# A minibinder for a Nitrosomonas MEDS domain-containing protein

A helical tryptophan marks the site on this target, a MEDS domain-containing protein from Nitrosomonas. Around it lie nonpolar helix faces, loops and a proline-containing tail.

Target sequence: MITLQDVLKKPDPFNHIVQVCEDVLSQSKILTHYIKDGLVNDEAIIVIAKPGLRQAVMFELDGLDLDLQRYKNSGQIKFFDAEFLLSNLLFNRIIDKQAFHDFVTYPIQVTRSKFGKVRAFGEMVDVLWQNNQEDSALQLEDLWNDLCMNEELMLLCTYLLDSLDPNDYEKSLEHICKCHTHSIPINTLNTSSGPAMLEIFGTAWNKVMSKLTESKTFSHQMPQPRT

The binder has 84 residues and meets the target with two helices.

Starting sequence: MTNEEIWEAEIEDWKYSQRIIILTELKKVLKEAKEEYKGNEVLAASIQNLIQVVQMFINKLKRHKKKIRAEIKAGDKALEAEEN

Folding the sequences together gives this model.
């Protein structure tokens, strides 16, 4: 039986994994494991994260008795600020493809040419979700997916739970289905997993709505005004 | 709190209850789908990840609902004290 943790430990060059995290502490634990696993496999790591997450991960890595400064000096681990990097990509809700190449693709290509294998972590899409820029987030995810396919790159993206709209869970879940299933390689002939996950989600949602519409338990009356 | 403010809180409590019911049933159906696709390890893992996200939403809604119920209880108690 394969878990999400198992997928993270078996890097496939076409993996784009999306994970929702309860808080920054859980984010930092996942990212620390992701970095440690990459280093054990002689991979280079590119981390695009906000300062709080970078600080938490660096603290945890120091606790694992890793010589983080040696990896940073050699370029095997590179940290970038997510908000600064995103500010160079986004113009009026549109992700500029050339800027994405210059600021994201090219550094990954340079790192890959030096170290052979690269894995990346990004939370720029979470920044966009926090700012209610879902269309921009989808554009960025599409560019990430193209990069993963073209560069045989493993990518982990995380969203904080608070960044997702608690009042429109259907839209948030649909978005996660698009990104998650697209990023997990299912090596079936010329097919992607994205349409399969969307169909599974849509079918499940329709079953739920049909069942609850016919059920009297769902029809609880709205509270009446007080007098 | 006024009666109108308490009623508005009761509306929000009801909305959270409806969402929790929907998401709880969605989780059940997704577990069935995971079992259906167990022969596809990557797809089954993707479905499991979605189940976990649904549970995280349920937990957050329940926390919000608990806070709203406490506000309603406090509002009712304050109004009863004023009537006496």
């Amino acid at each position: 039986m394969i878990t999400l943790q198992d997928v993270l430990k078996k890097p496939d060059p076409f993996n784009h994994i999306v994970q929702v995290c309860e808080d920054v502490l859980s984010q930092s634990k996942i990212l620390t494991h992701y970095i440690k696993d990459g280093l054990v496999n002689d991979e280079a790591i590119i981390v695009i994260a906000k300062p709080g997450l970078r600080q938490a991960v660096m603290f945890e890595l120091d606790g694992l008795d890793l010589d983080l400064q040696r990896y940073k000096n050699s370029g095997q681990i590179k940290f970038f600020d997510a908000e600064f990097l995103l500010s160079n990509l986004l113009f009026n809700r549109i992700i500029d493809k050339q800027a994405f190449h210059d600021f994201v693709t090219y550094p990954i290509q340079v790192t890959r040419s030096k170290f052979g294998k690269v894995r990346a972590f990004g939370e720029m899409v979470d920044v966009l979700w926090q700012n209610n820029q879902e269309d921009s987030a989808l554009q960025l995810e599409d560019l990430w997916n193209d990069l993963c396919m073209n560069e045989e790159l493993m990518l982990l993206c995380t969203y904080l739970l608070d960044s997702l709209d608690p009042n429109d869970y259907e839209k948030s879940l649909e978005h996660i289905c698009k990104c998650h299933t697209h990023s997990i390689p299912i090596n079936t002939l010329n097919t992607s997993s994205g349409p399969a996950m969307l169909e599974i989600f849509g079918t499940a949602w329709n079953k739920v709505m049909s069942k609850l519409t016919e059920s009297k338990t769902f029809s609880h009356q709205m509270p009446q005004p007080r007098t | 709190m006024t009666n109108e403010e308490i009623w508005e809180a009761e509306i929000e409590d009801w909305k959270y209850s409806q969402r929790i019911i929907i998401l709880t049933e969605l989780k059940k159906v997704l577990k069935e789908a995971k079992e259906e696709y167990k022969g596809n390890e990557v797809l089954a893992a993707s479905i499991q990840n979605l189940i976990q996200v649904v549970q995280m939403f349920i937990n957050k809604l329940k926390r919000h609902k608990k806070k709203i119920r406490a506000e309603i209880k406090a509002g009712d108690k304050a109004l009863e004290a004023e009537e006496n």

Every structure and every shift in binding described here is computed, and none has been checked by experiment.

## The target's tail and helical rim

Problem: In binder helix 1, Glu10 touches target Pro223 and forms a salt bridge with Arg226, Gln18 grazes target Phe218 and His220, and Val29 meets target Ala204, Lys207 and Val208. What do E10L, Q18I and V29T do?

Solution: Predicted affinity is about unchanged, so the start stays. Ile18 settles against target Phe218, while the salt bridge and position 29's contact with Val208 disappear. Gains and losses may cancel.

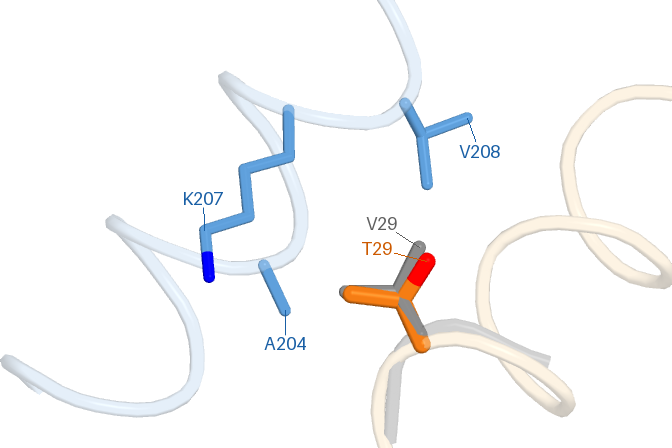
V29T beside target Ala204, Lys207 and Val208, with the old side chain gray, the new one orange and target residues blue. These views use one predicted model apiece and draw its polar contacts as dashes; some don't hold up in repeat predictions, and the text doesn't count them.

Problem: Binder Arg19, in helix 1, hydrogen-bonds to target Asn167. What if it changes along with the salt-bridging Glu10, through E10Y and R19L?

Solution: The prediction is roughly level, and neither is kept. Tyr10 only skims the target's tail, and Leu19 finds target Tyr169, perhaps offsetting the lost polar contacts.

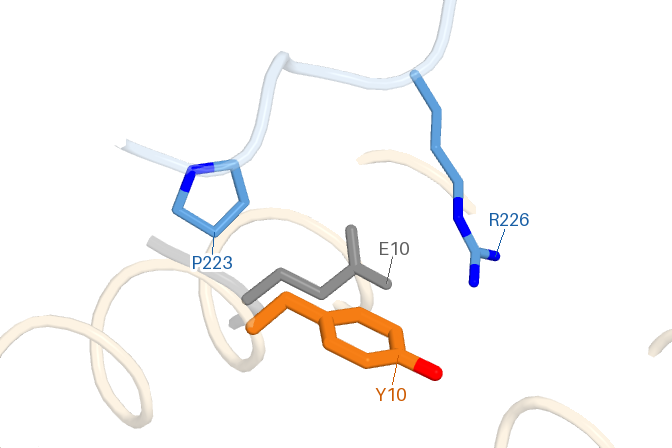
E10Y beside target Pro223 and Arg226.

Problem: Binder Trp7 lies along target Pro223 to Pro225, hydrogen-bonding to the backbone. Lys60, in helix 2, touches target Leu161 and pairs with Asp162. How do W7K, E10L and K60A fare?

Solution: The design about ties by the score and is set aside. Lys7 and Leu10 still touch the target's prolines, but the replaced residues' hydrogen bonds and salt bridges are gone, suggesting that these add little.

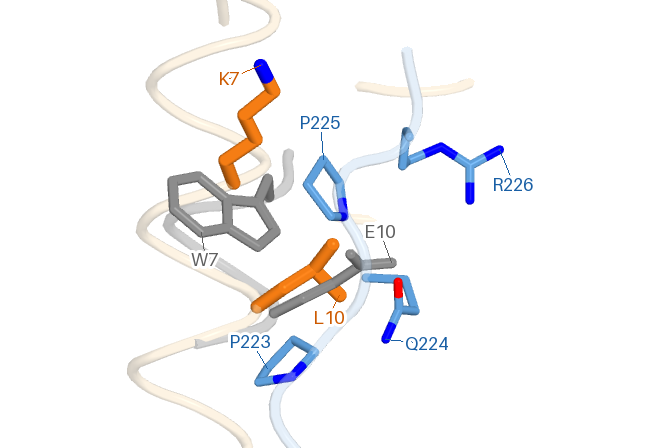
W7K and E10L along target Pro223 to Arg226.

## The central patch and its flanks

Problem: Binder Glu12 has no steady partner, Arg19 bonds to target Asn167, and Val53, in helix 2, touches target Val20 and Leu173. What follows from E12Q, R19G and V53I?

Solution: A large predicted gain makes this the best design so far, and all three carry forward. Gln12 takes over the bond to target Asn167, Gly19 makes little contact, and Ile53 reaches target Val20 and Ile176. Isoleucine may fill this nonpolar patch better, but no substitution can be credited alone.

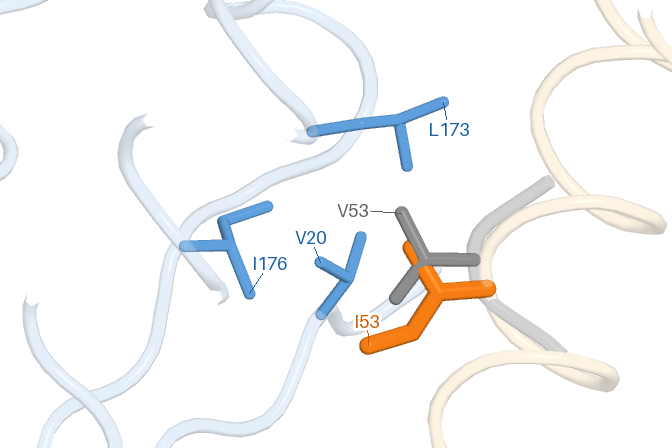
V53I beside target Val20, Leu173 and Ile176.

Problem: Binder Trp14 covers target His220 to Pro223 and bonds to the Gln221 backbone. Phe57, in helix 2, rests against target Tyr169, Ser172 and Leu173. What about W14Y with F57S?

Solution: Predicted affinity decreases sharply. Tyr14 stays on the target's tail without the hydrogen bond, and Ser57 hardly reaches the target. Both side chains shrink, probably leaving nonpolar surface uncovered.

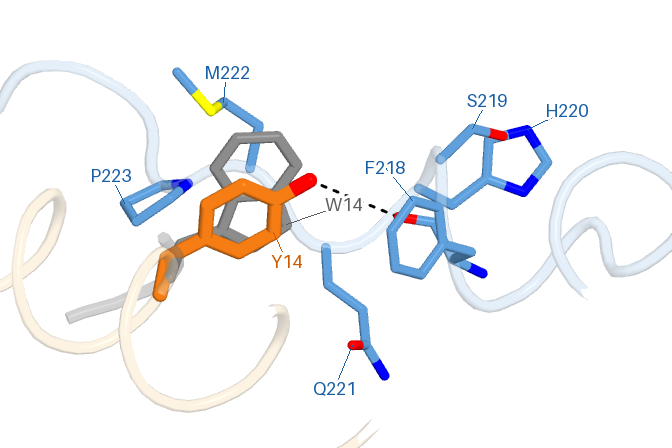
W14Y along target Phe218 to Pro223.

Problem: Binder Gln18 now bonds to the backbone of target Ser219, and Met56, in helix 2, touches target Glu22 and Leu161. How do Q18N and M56V compare?

Solution: They come out behind in the prediction. Asn18 loses the hydrogen bond, while Val56 keeps both neighbors. Shorter reach could be responsible, as could valine's weaker preference for helices.

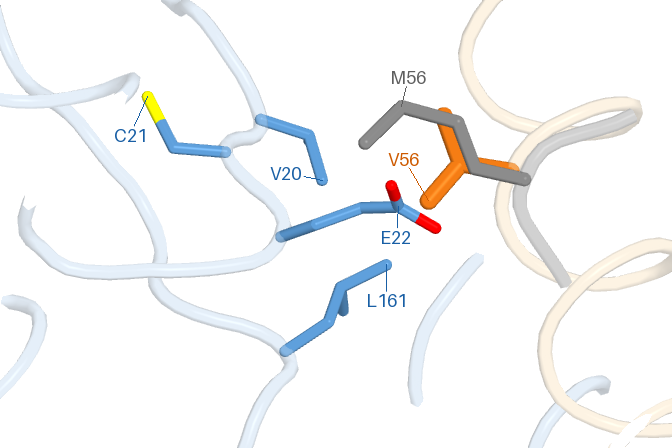
M56V beside target Val20, Cys21, Glu22 and Leu161.

Problem: Binder Ile53 sits against target Val20 and Ile176. Lys60 now bonds to the target's Leu161 backbone and touches Leu164 and Pro166. What do I53E and K60G bring?

Solution: The predicted loss is large. Glu53 touches target Ile176 and bonds to His180 but leaves Val20, and Gly60 loses nearly all contact. Burying a charge is probably costly, and glycine may also loosen the helix.

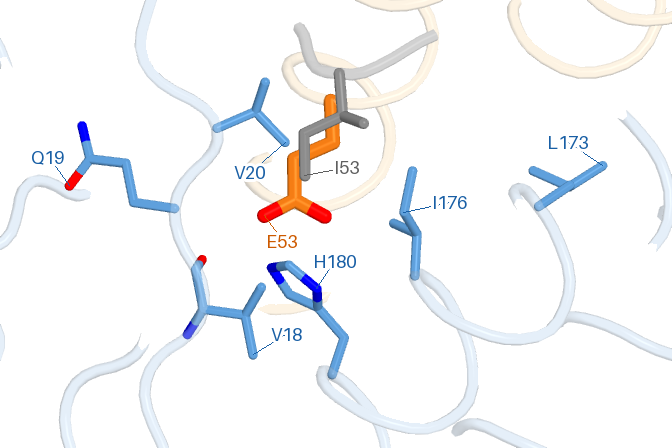
I53E among target Val20, Leu173, Ile176 and His180.

Problem: Binder Ile6 and Glu10 both meet target Arg226, while Glu41, in helix 2, has no steady partner. What is the effect of I6M, E10D and E41Q?

Solution: Predicted affinity hardly moves, and none is adopted. Met6 and Asp10 preserve the old contacts, salt bridge included, and Gln41 remains free, which plausibly explains the tie.

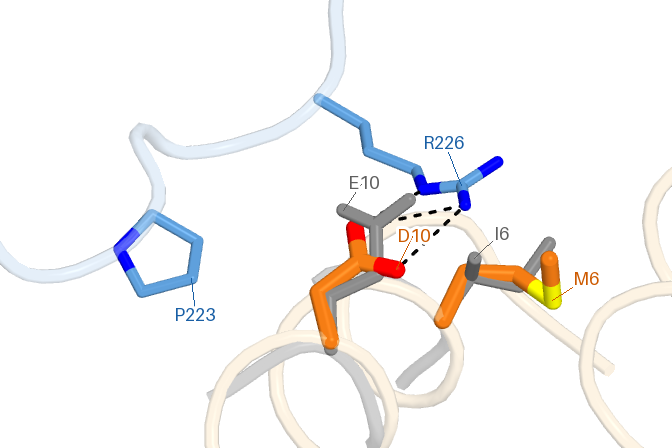
E10D and I6M beside target Pro223 and Arg226.

Problem: In binder helix 2, Leu43 touches target Ile200, and Leu61 touches target Pro166 and Tyr169. Where do L43I and L61Y rank?

Solution: This design is inferior by the score. Tyr61 keeps its neighbors and adds a bond to the target's Pro166 backbone, but Ile43 draws away from target Ile200. The added bond may not repay the lost packing.

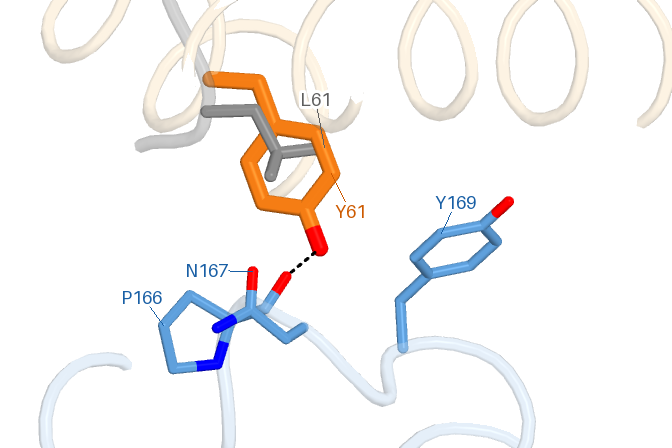
L61Y beside target Pro166, Asn167 and Tyr169.

Problem: Binder Tyr16 touches target Pro166, Met56 meets target Glu22 and Leu161, and Ile72 grazes target Arg226. What happens with Y16F, M56E and I72K?

Solution: The design falls far behind in the prediction. Phe16 keeps its contact, but Glu56 lies near target Glu22 and Lys72 near target Arg226. Repulsion between like charges is a likely cause at either place.

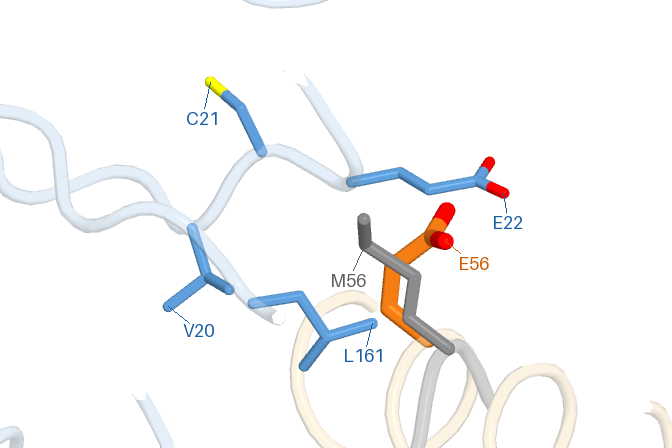
M56E beside target Glu22 and Leu161.

Problem: Binder Ile6 leans on target Arg226, and Ile53 on target Val20 and Ile176. What do I6A and I53A do?

Solution: Predicted affinity decreases greatly. Ala6 still reaches target Arg226, whereas Ala53 retains only target Val20. Together with the earlier variants, this suggests that position 53 favors nonpolar bulk, though it never changes alone.

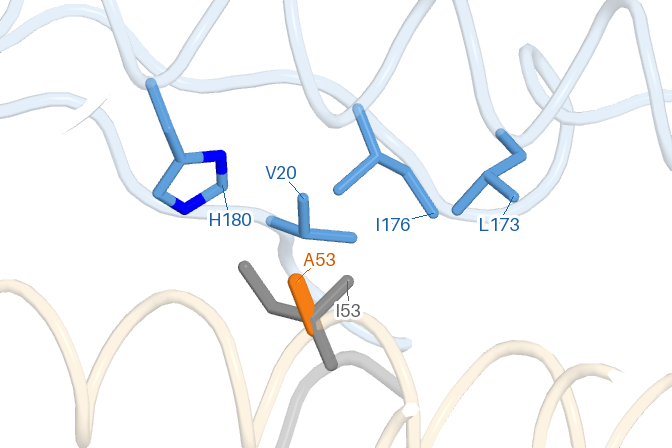
I53A beside target Val20, Leu173 and Ile176.

## The helix faces around Trp205 and the surrounding loops

Problem: Binder Ile6 touches target Arg226, and Ile22 meets target Trp205, Met209 and Leu212. Leu50, in helix 2, contacts target Cys177, Met197 and Phe201. How do I6L, I22L and L50P fare?

Solution: The result is far inferior by the score. Both new leucines keep the old partners, but Pro50 holds only target Met197. Proline lacks the backbone hydrogen that a helix needs, so distortion may compound the lost packing.

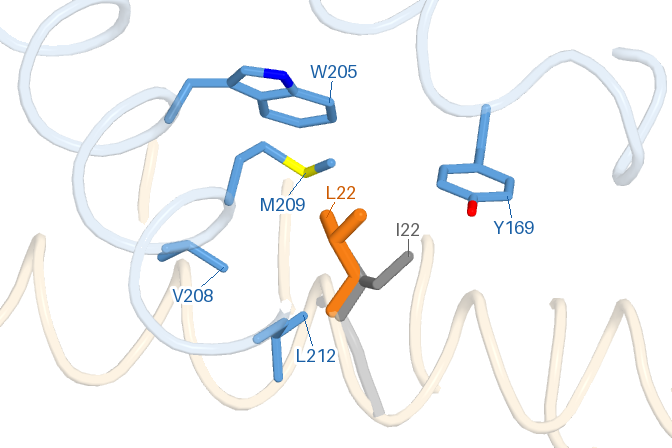
I22L beside target Trp205, Met209 and Leu212.

Problem: Binder Leu23, in helix 1, touches target Tyr169, and Lys60 engages target Leu161, Leu164 and Pro166. What follows from L23F and K60A?

Solution: Predicted affinity increases, and both join the best design so far. Phe23 spans target Tyr169, Glu170 and Trp205, while Ala60 rests on target Leu161. Elsewhere, binder Ile53 loses target Ile176. The ring's broader coverage may help, and alanine suits a helix, but their effects are not separated.

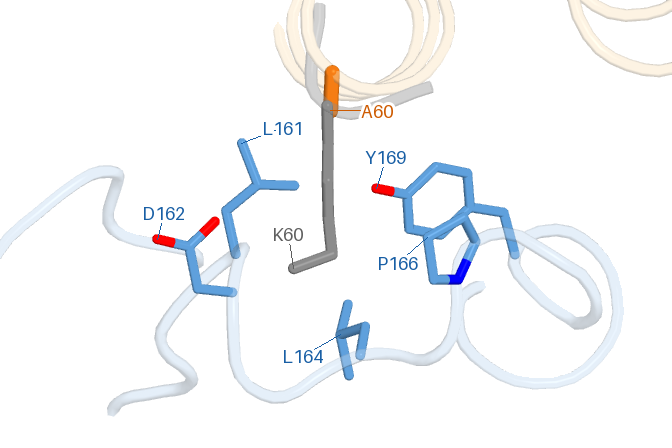
K60A beside target Leu161, Asp162, Leu164 and Pro166.

Problem: Binder Asn49, in helix 2, now bonds to target Ser183 and Ser192 and touches Pro185 and Met197. Binder Ile6 contacts target Arg226, which Ile72 only brushes. What about I6Q, N49D and I72Y?

Solution: There is a predicted loss. Asp49 and Tyr72 have no steady contact, and Gln6 scarcely reaches target Arg226. Aspartate cannot donate hydrogen bonds as asparagine does, which may contribute.

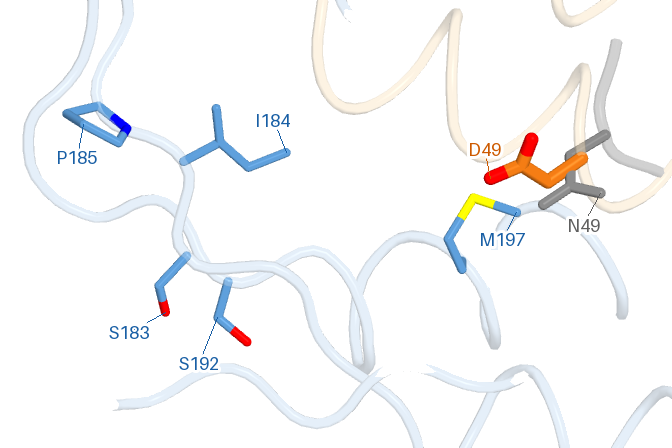
N49D among target Ser183, Pro185, Ser192 and Met197.

Problem: Binder Ala45 touches target Met1 and bonds through its backbone to target Ser192. Binder Phe57 nestles among target Leu161, Leu164, Tyr169 and Leu173. How do A45H and F57M compare?

Solution: They come out far behind in the prediction. His45 loses alanine's contacts, and Met57 keeps the target's leucines but not Tyr169. Histidine may be too bulky, and methionine, like serine earlier, may be a poor replacement for the ring.

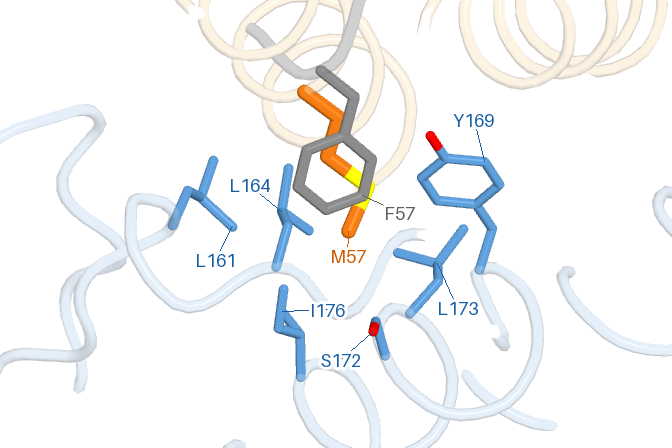
F57M among target Leu161, Leu164, Tyr169 and Leu173.

Problem: Binder Trp14 lies along target Gln221 to Pro223 with a backbone hydrogen bond, and His64, in helix 2, touches target Pro166. What do W14A and H64Q bring?

Solution: Predicted affinity decreases. Ala14 retains only target Pro223, and Gln64 largely leaves target Pro166. Losing the rings probably reduces the surface buried against these loops.

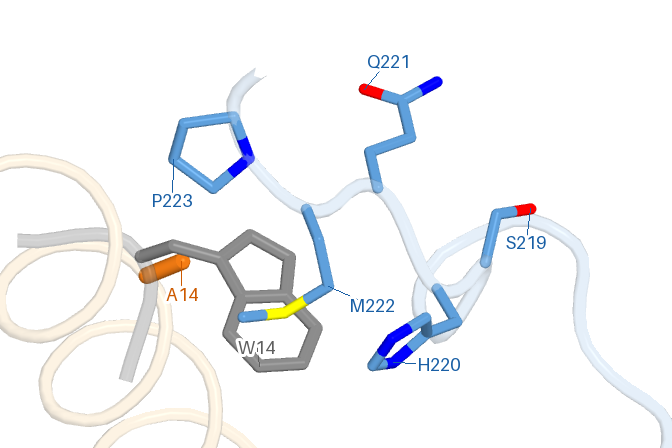
W14A along target Ser219 to Pro223.

## The whole interface

The best design overall carries E12Q, R19G, L23F, V53I and K60A, and comes out far ahead of the start in the prediction.

Final sequence: MTNEEIWEAEIQDWKYSQGIIIFTELKKVLKEAKEEYKGNEVLAASIQNLIQIVQMFINALKRHKKKIRAEIKAGDKALEAEEN

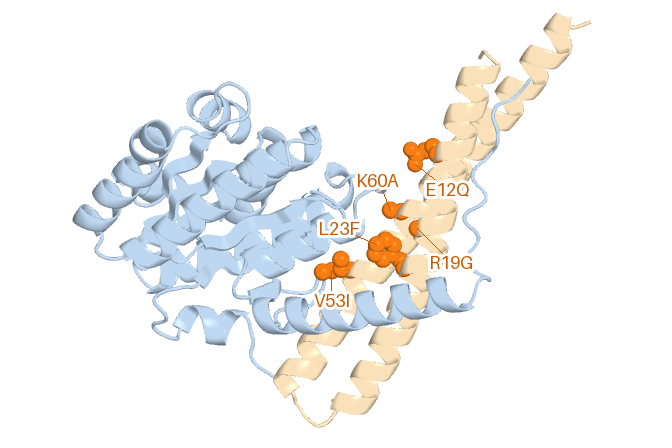
The final complex, with the target pale blue, the binder pale orange and side chains that differ from the start as orange spheres.

Because substitutions come in groups, preferences at single positions are inferences. The predictions favor a nonpolar core, with binder Ile22, Phe23 and Leu26 around target Trp205, and binder Leu50, Ile53 and Phe57 around target Leu173. Aromatic rings appear to suit positions 23 and 57, and bulky aliphatic side chains positions 50 and 53.

Around that core, they favor a binder with tryptophan at 14, methionine at 56, neutral amides at 12 and 49, and a small residue at 45. Salt bridges from binder positions 10 and 60 appear dispensable. The predictions argue against shrinking core side chains, placing charge at 53, putting proline at 50, or bringing like charges near target Glu22 and Arg226.